The target is adenylate kinase.

Target sequence: MRLVLLGPPGSGKGTQAAQMKETLQIPHISTGDLLRSEVVAGTPLGLQAKQVMAQGDLVSDAILIGMLESRLSHTDVVKGFILDGYPRNLSQAAALDGLLAKLGHPLNAVVQLEVPTDVLVERIAGRAQAEGREDDTPDAVRKRLQVYNDSTAPVIGFYQQRGILLRVDGVGRLDEVSQRIVVALGC

Starting binder: SKSRDKFFEIFFEFLKEKVEGGEEIYKEAEKKKKEGEEAYEKYQKESMKYFEKYFDEFVDVYMDR

Predicted starting complex, target first:
Amino acid sequence: MRLVLLGPPGSGKGTQAAQMKETLQIPHISTGDLLRSEVVAGTPLGLQAKQVMAQGDLVSDAILIGMLESRLSHTDVVKGFILDGYPRNLSQAAALDGLLAKLGHPLNAVVQLEVPTDVLVERIAGRAQAEGREDDTPDAVRKRLQVYNDSTAPVIGFYQQRGILLRVDGVGRLDEVSQRIVVALGC
Amino acid sequence: SKSRDKFFEIFFEFLKEKVEGGEEIYKEAEKKKKEGEEAYEKYQKESMKYFEKYFDEFVDVYMDR
Repeated sequence: MRLVLLGPPGSGKGTQAAQMKETLQIPHISTGDLLRSEVVAGTPLGLQAKQVMAQGDLVSDAILIGMLESRLSHTDVVKGFILDGYPRNLSQAAALDGLLAKLGHPLNAVVQLEVPTDVLVERIAGRAQAEGREDDTPDAVRKRLQVYNDSTAPVIGFYQQRGILLRVDGVGRLDEVSQRIVVALGC
Repeated sequence: SKSRDKFFEIFFEFLKEKVEGGEEIYKEAEKKKKEGEEAYEKYQKESMKYFEKYFDEFVDVYMDR
């Protein structure tokens, strides 16, 4: 079972990824852990990425796809994986599709967690106000969610056209949302 | 450059949200930004000491954006 997990900030994506790891017995691959692992191991890509960041530049898609290809060569992904944080745009979605086709292991599904914008704003902005912070006002959060939605819409369309997009209601308890994902996957 | 400025926007926001004393660093960055491009670039360079200190914590924020 080879999965991509999509969801906006505040959707509970990470919590659901941890549950799917346990339920499906497959690794959860986050882009943050991927980069950190490469840097700690001192791989050529990890050192290159850290140097680029230290110069105040963005890590390129070529570096990211290379790290991902290396990770997907490990024996622990033989039964599949849950990929989190990649792809984030159409170019990355096409690159991932090409990589997995080259490896002979196409995605089985892309799970999109759907949470109403007002619920996300309340979770993110309400927490910030309760903590006495002045950042993450409702308007600031709505703008960030709009940026997320604009960048993610082409990715969703890409996977919808390929017939592997599963839209799942992300509102509810951990176990309720997890069960909806399991049902959507046909497990 | 635009790439450098975007990197430091993410980085200073991270410091403000996640690091003790980070709000002071963020406020100084905003002040230098208003003073002009040369002042902001100098402050970006000075702030690289925080990047080395907080790399492990920052990676998740950087990769998730």

All structures and binding outcomes here were computed, and none was measured.

Consider first the binder's Phe7 to Trp. Predicted affinity was neither raised nor lowered relative to the starting design, which remained the baseline. Both side chains, projecting from the first helix, lay against the target's Met53, Gly56 and Asp57. The larger ring apparently fitted but found nothing more to cover.

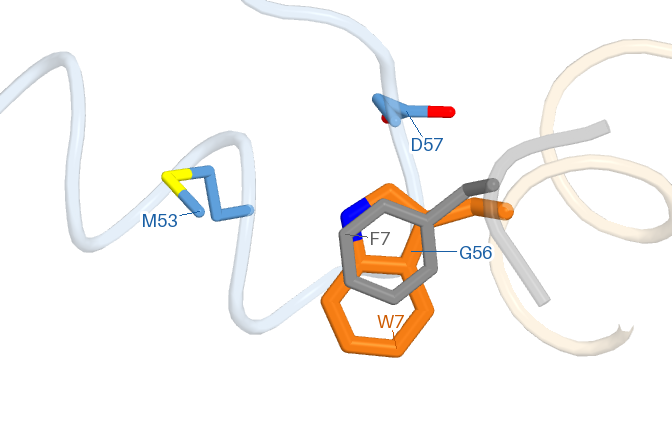
Phe7 to Trp beside the target's Met53, Gly56 and Asp57, with the old side chain gray, the new one orange and target residues blue. In every panel, a dashed line is a polar contact in that particular model; the text counts only contacts that most of the models share.

When Met48 to Arg was tested in the binder's third helix, it came out level with the baseline in predicted binding and was not kept. Methionine had rested on the target's Ala54, which arginine only grazed. That contact may have mattered little, or small gains elsewhere may have offset its loss.

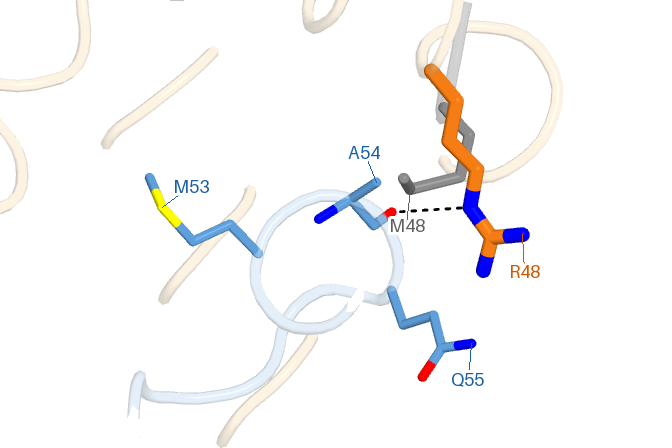
Met48 to Arg, with the target's Met53, Ala54 and Gln55.

Once Arg65 to Leu was made at the binder's C-terminus, the candidate was expected to grip about as tightly as the baseline, which stayed in place. A backbone hydrogen bond to the target's Arg88 gave way to glancing contact with Arg88 and Leu58. The bond seemed dispensable here, although a new one from the binder's Tyr62 to the backbone of the target's Asp57 may have compensated.

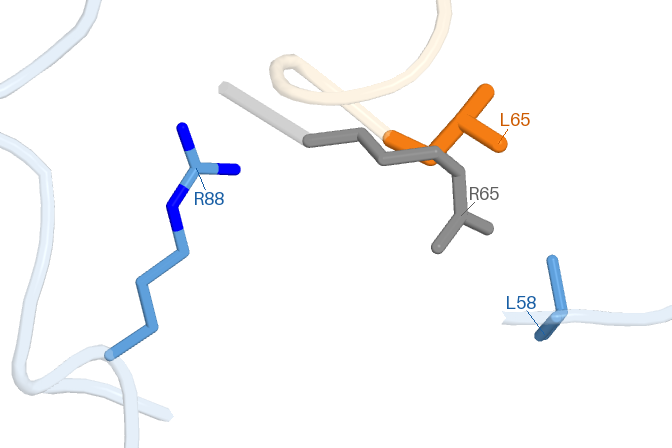
Arg65 to Leu, with the target's Leu58 and Arg88.

The next candidate carried Phe55 to Asn in the third helix. Its computed affinity was lower than the baseline's, and it was dropped. The ring had covered the target's Val39 and Met53, whereas the variant could not be placed reliably. A short amide is probably a poor partner for these hydrophobic side chains.

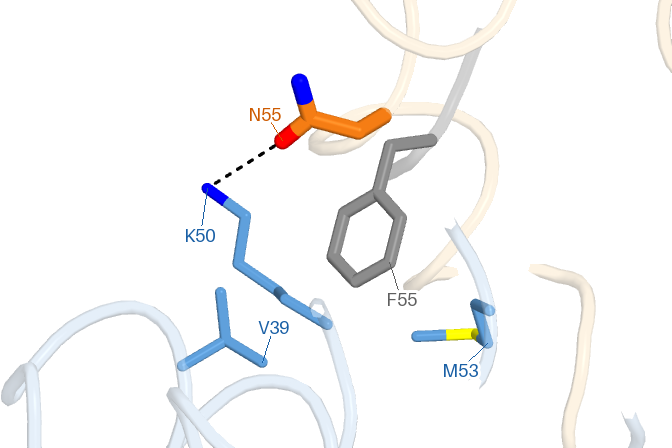
Phe55 to Asn, with the target's Val39, Lys50 and Met53.

Tested at the neighboring binder position, Asp56 to Pro came out behind the baseline in predicted binding and was set aside. The backbone of Asp56 had formed a hydrogen bond with the target's Arg36, and the variant's binding geometry was uncertain. Proline lacks an amide hydrogen and tends to kink helices, so it may have distorted the third helix and the contacts along it.

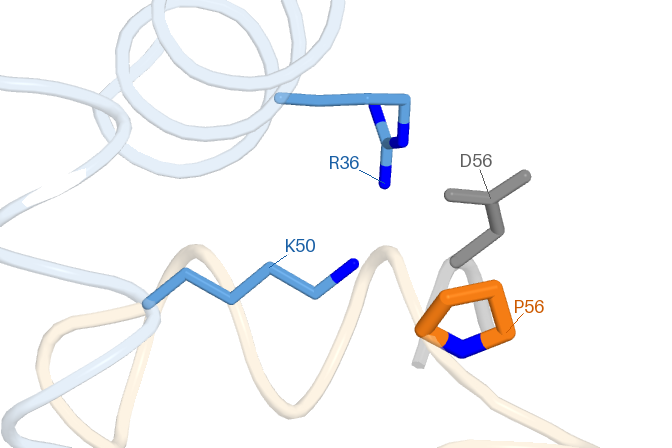
Asp56 to Pro, laid onto the earlier design's pose, with the target's Arg36 and Lys50.

With Asp64 to Tyr, near the end of the third helix, the binder was modelled to hold about as firmly as before, and the baseline stood. Aspartate had made a backbone hydrogen bond to the target's Arg88, while tyrosine bonded to the target's Asp84. One polar link seems to have been traded for another of similar worth.

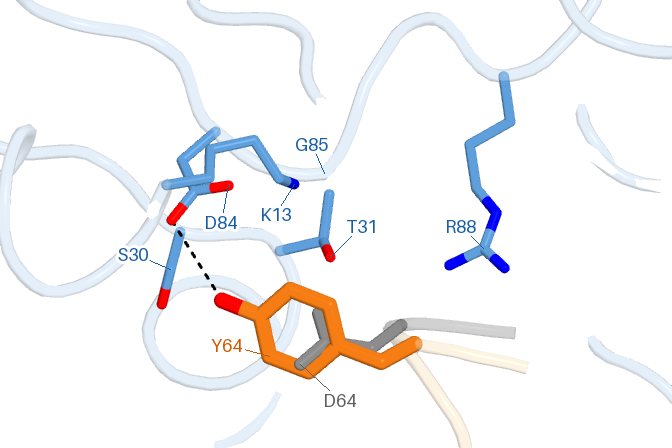
Asp64 to Tyr, with the target's Lys13, Ser30, Thr31, Asp84, Gly85 and Arg88.

Back on the first helix, Phe7 to Ile lowered predicted affinity and was not adopted. No dependable placement emerged to replace the ring's contacts with the target's Met53, Gly56 and Asp57. Since tryptophan had been tolerated, hydrophobicity alone was probably insufficient. A flat aromatic face can lie over the exposed backbone around a glycine, which a shorter, branched side chain covers poorly.

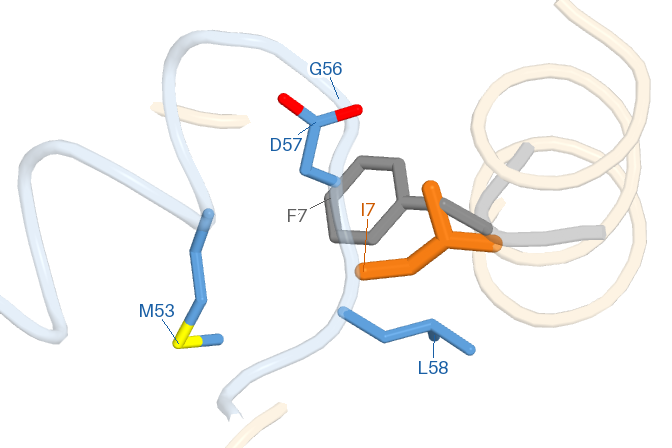
Phe7 to Ile, laid onto the earlier design's pose, with the target's Met53, Gly56, Asp57 and Leu58.

Arg4 to Lys, in the same helix, came out ahead in predicted binding and became the baseline. Arginine had only brushed the target's Gln55, Gly56 and Asp57, but lysine settled against Asp57. The binder's Lys6 also met the target's Leu58, and its Phe51 met the target's Lys50. Because the charge was unchanged, the gain plausibly came from the slimmer side chain fitting better beside this acidic loop residue.

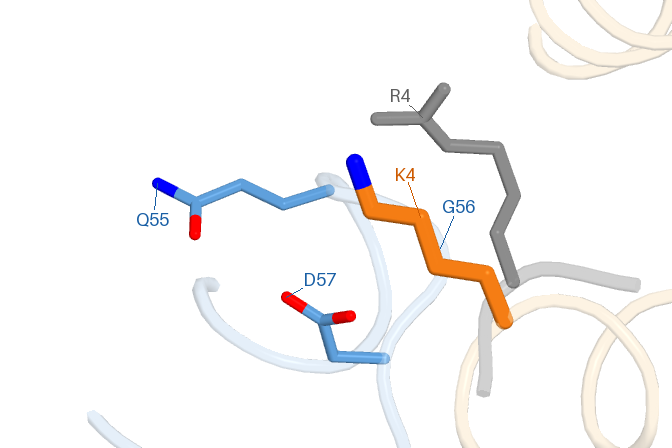
Arg4 to Lys, with the target's Gln55, Gly56 and Asp57.

Once Phe51 to Trp was made in the third helix, the binder was expected to grip more loosely than the new baseline, and the mutation was discarded. Phenylalanine had fitted against the target's Lys50, Met53 and Ala54, while the tryptophan variant had no trustworthy bound arrangement. Unlike binder position 7, this site may have lacked room for a double ring.

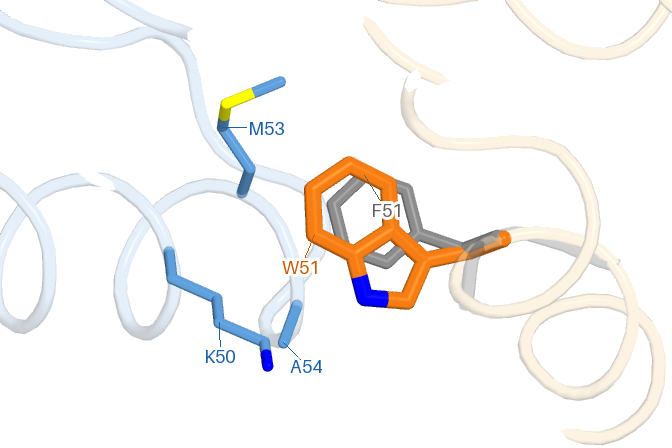
Phe51 to Trp, with the target's Lys50, Met53 and Ala54.

Consider next Lys6 to Val in the first helix. Predicted affinity rose, and this candidate became the baseline, retaining Lys4. Both the old and new side chains touched the target's Leu58, so the contacts alone did not explain the gain. Valine may simply offer leucine a compact nonpolar partner, without a long flexible chain to immobilize or a charge to keep hydrated.

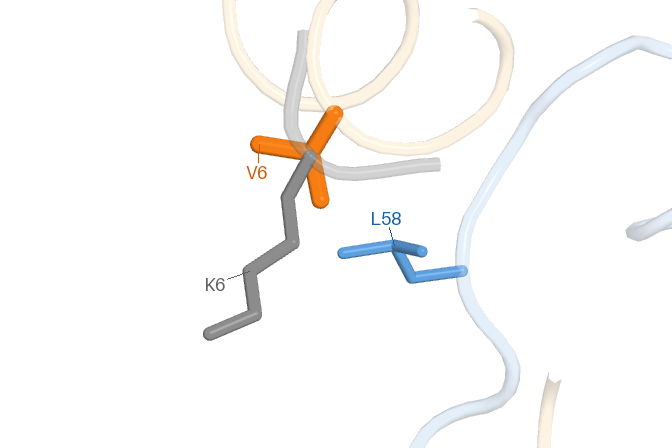
Lys6 to Val, with the target's Leu58.

When Phe55 to His was tested, it fell far behind the baseline in computed binding and was rejected. The binder's phenylalanine by then spanned the target's Val39, Lys50 and Met53, and the histidine variant could not be positioned with any certainty. Together with the asparagine result, this suggested that the patch needed a large nonpolar surface, which a smaller polar ring could not supply.

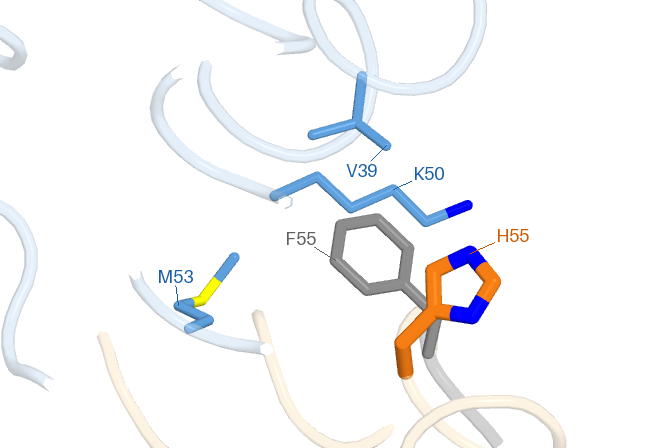
Phe55 to His, with the target's Val39, Lys50 and Met53.

With Ser3 to Tyr, near the binder's N-terminus, the predicted grip was much looser, and the baseline was retained. Serine had formed a hydrogen bond with the target's Asp57, and the variant's placement was unresolved. Tyrosine also bears a hydroxyl, but at the far end of a bulky ring, which may have crowded the first helix away from the target's loop.

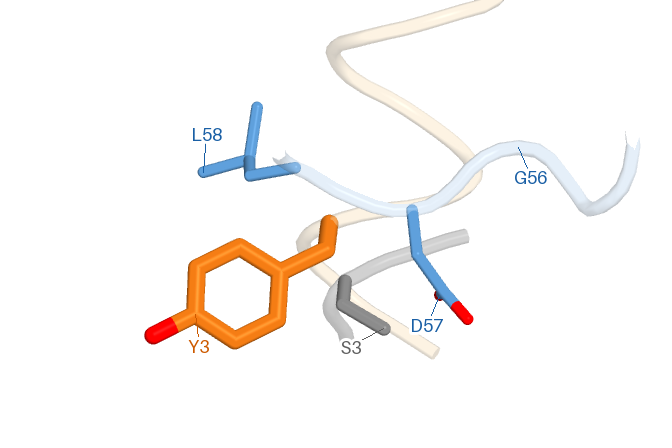
Ser3 to Tyr, with the target's Gly56, Asp57 and Leu58.

At the binder's other end, Arg65 to Lys sharply lowered predicted affinity and was not kept. The backbone hydrogen bond to the target's Arg88 survived, but lysine's positive charge lay close to the target's Arg144. Repulsion there would fit the earlier tolerance of neutral leucine. Arginine is also positive, however, so the placement of the charge would have to matter, and the size of the loss was not fully explained.

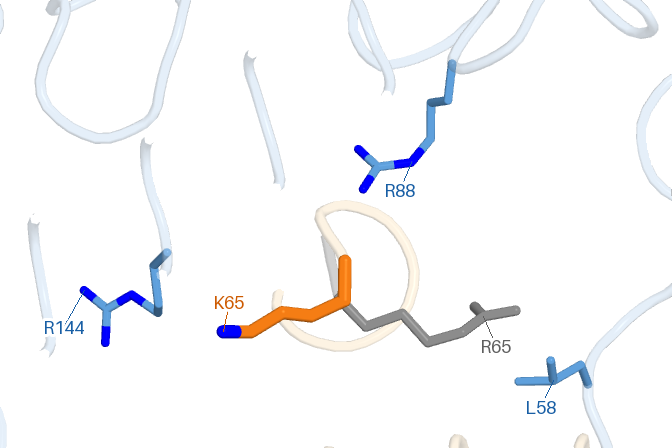
Arg65 to Lys, with the target's Leu58, Arg88 and Arg144.

Met63 to Phe, late in the third helix, came out ahead in modelled binding and joined Lys4 and Val6 in the baseline. In the preceding baseline, methionine had touched the target's Thr31, Gly32 and Leu35. Phenylalanine kept those contacts and reached the target's Leu64, probably filling this largely nonpolar site more completely. Elsewhere, the binder's Phe55 met the target's Leu35, and its Lys4 formed a salt bridge with the target's Asp57.

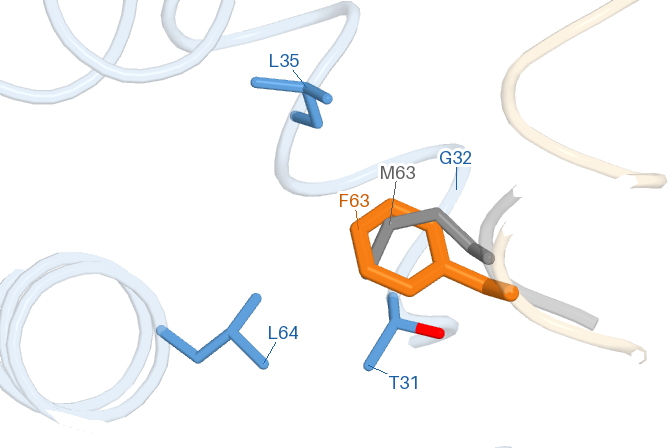
Met63 to Phe, with the target's Thr31, Gly32, Leu35 and Leu64.

Once Lys16 to Arg was made in the first helix, the binder was expected to hold about as tightly as the baseline, and the mutation was not carried forward. Each side chain only skimmed the target's Asp135. The charges were complementary, but apparently too loosely paired for the choice of basic residue to matter.

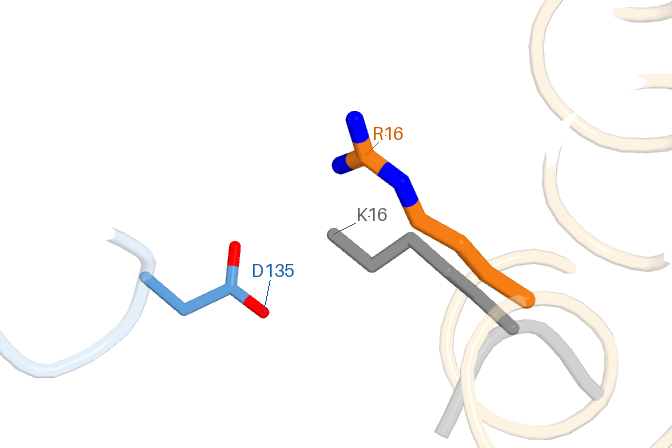
Lys16 to Arg, with the target's Asp135.

Another candidate carried Phe63 to Ile. Its computed affinity was far below the baseline's, and it was dropped. The binder's isoleucine still touched the target's Thr31, Gly32 and Leu35, and gained a backbone hydrogen bond to Arg88, but it fell short of Leu64. The binder's Phe55 also lost contact with the target's Leu35. As at position 7, a short branched side chain seemed unable to stand in for a ring.

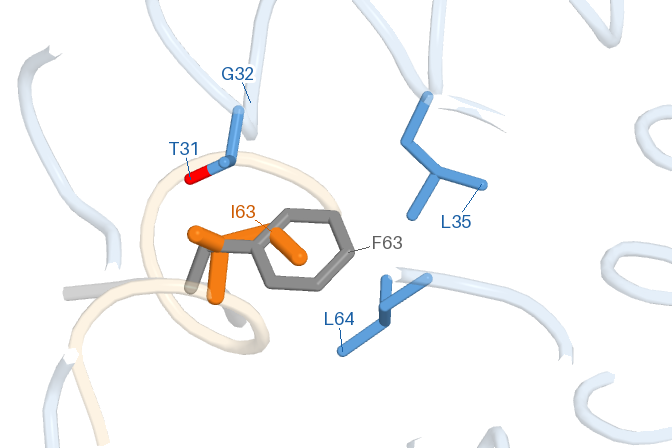
Phe63 to Ile, with the target's Thr31, Gly32, Leu35 and Leu64.

When Phe63 to Asn was tested, it came out far behind in predicted binding, leaving the baseline unchanged. The binder's asparagine formed hydrogen bonds with the target's Thr31 and the backbone of Thr31 and Gly32, but gave up Leu35 and Leu64. Such bonds largely replace ones already made to water, and they probably could not repay the lost hydrophobic contact. Across the residues tried here, nonpolar reach appeared to count most.

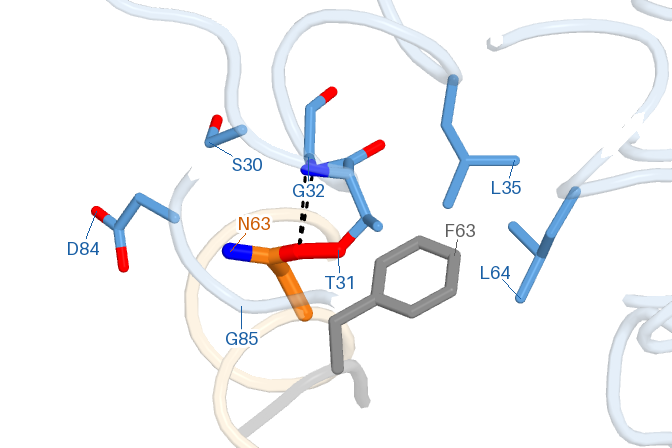
Phe63 to Asn, with the target's Ser30, Thr31, Gly32, Leu35, Leu64, Asp84 and Gly85.

The best design combined Arg4 to Lys, Lys6 to Val and Met63 to Phe. It was predicted to bind far better than the starting design, and its interface was modelled with confidence.

Final binder: SKSKDVFFEIFFEFLKEKVEGGEEIYKEAEKKKKEGEEAYEKYQKESMKYFEKYFDEFVDVYFDR

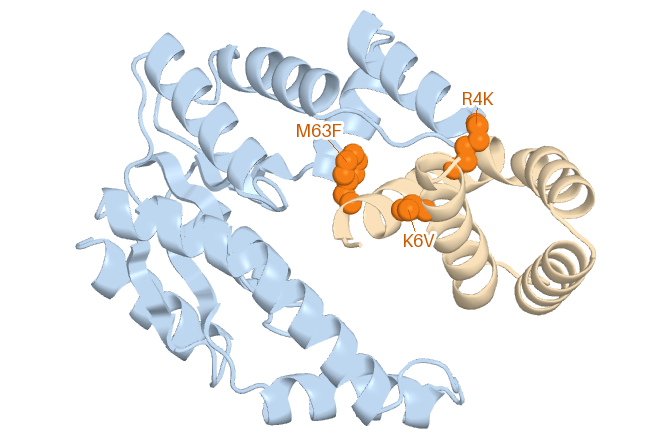
The whole final complex, with the target pale blue, the binder pale orange and the side chains that differ from the start as orange spheres.

The predictions favored a binder that covered the target's hydrophobic surface with closely fitting rings. The binder's Phe7, Phe51, Phe55, Phe58 and Tyr62 surrounded the target's Met53, while its Phe55, Val59 and Phe63 covered the target's Leu35. Among the residues tested, phenylalanine was preferred at binder positions 51, 55 and 63, and either phenylalanine or tryptophan served at 7. Beside the target's Asp57 and Leu58, the predictions favored a small serine at binder position 3, lysine at 4 and nonpolar valine at 6. The substitutions tried at 16, 48 and 64 made little difference.

They disfavored polar residues at binder positions 55 and 63, isoleucine at 7 and 63, added bulk at 3 and 51, proline at 56, and lysine at 65 near the target's Arg144. Overall, the modelled target favored side chains of the right shape and nonpolar reach, and new hydrogen bonds did not make up for their loss.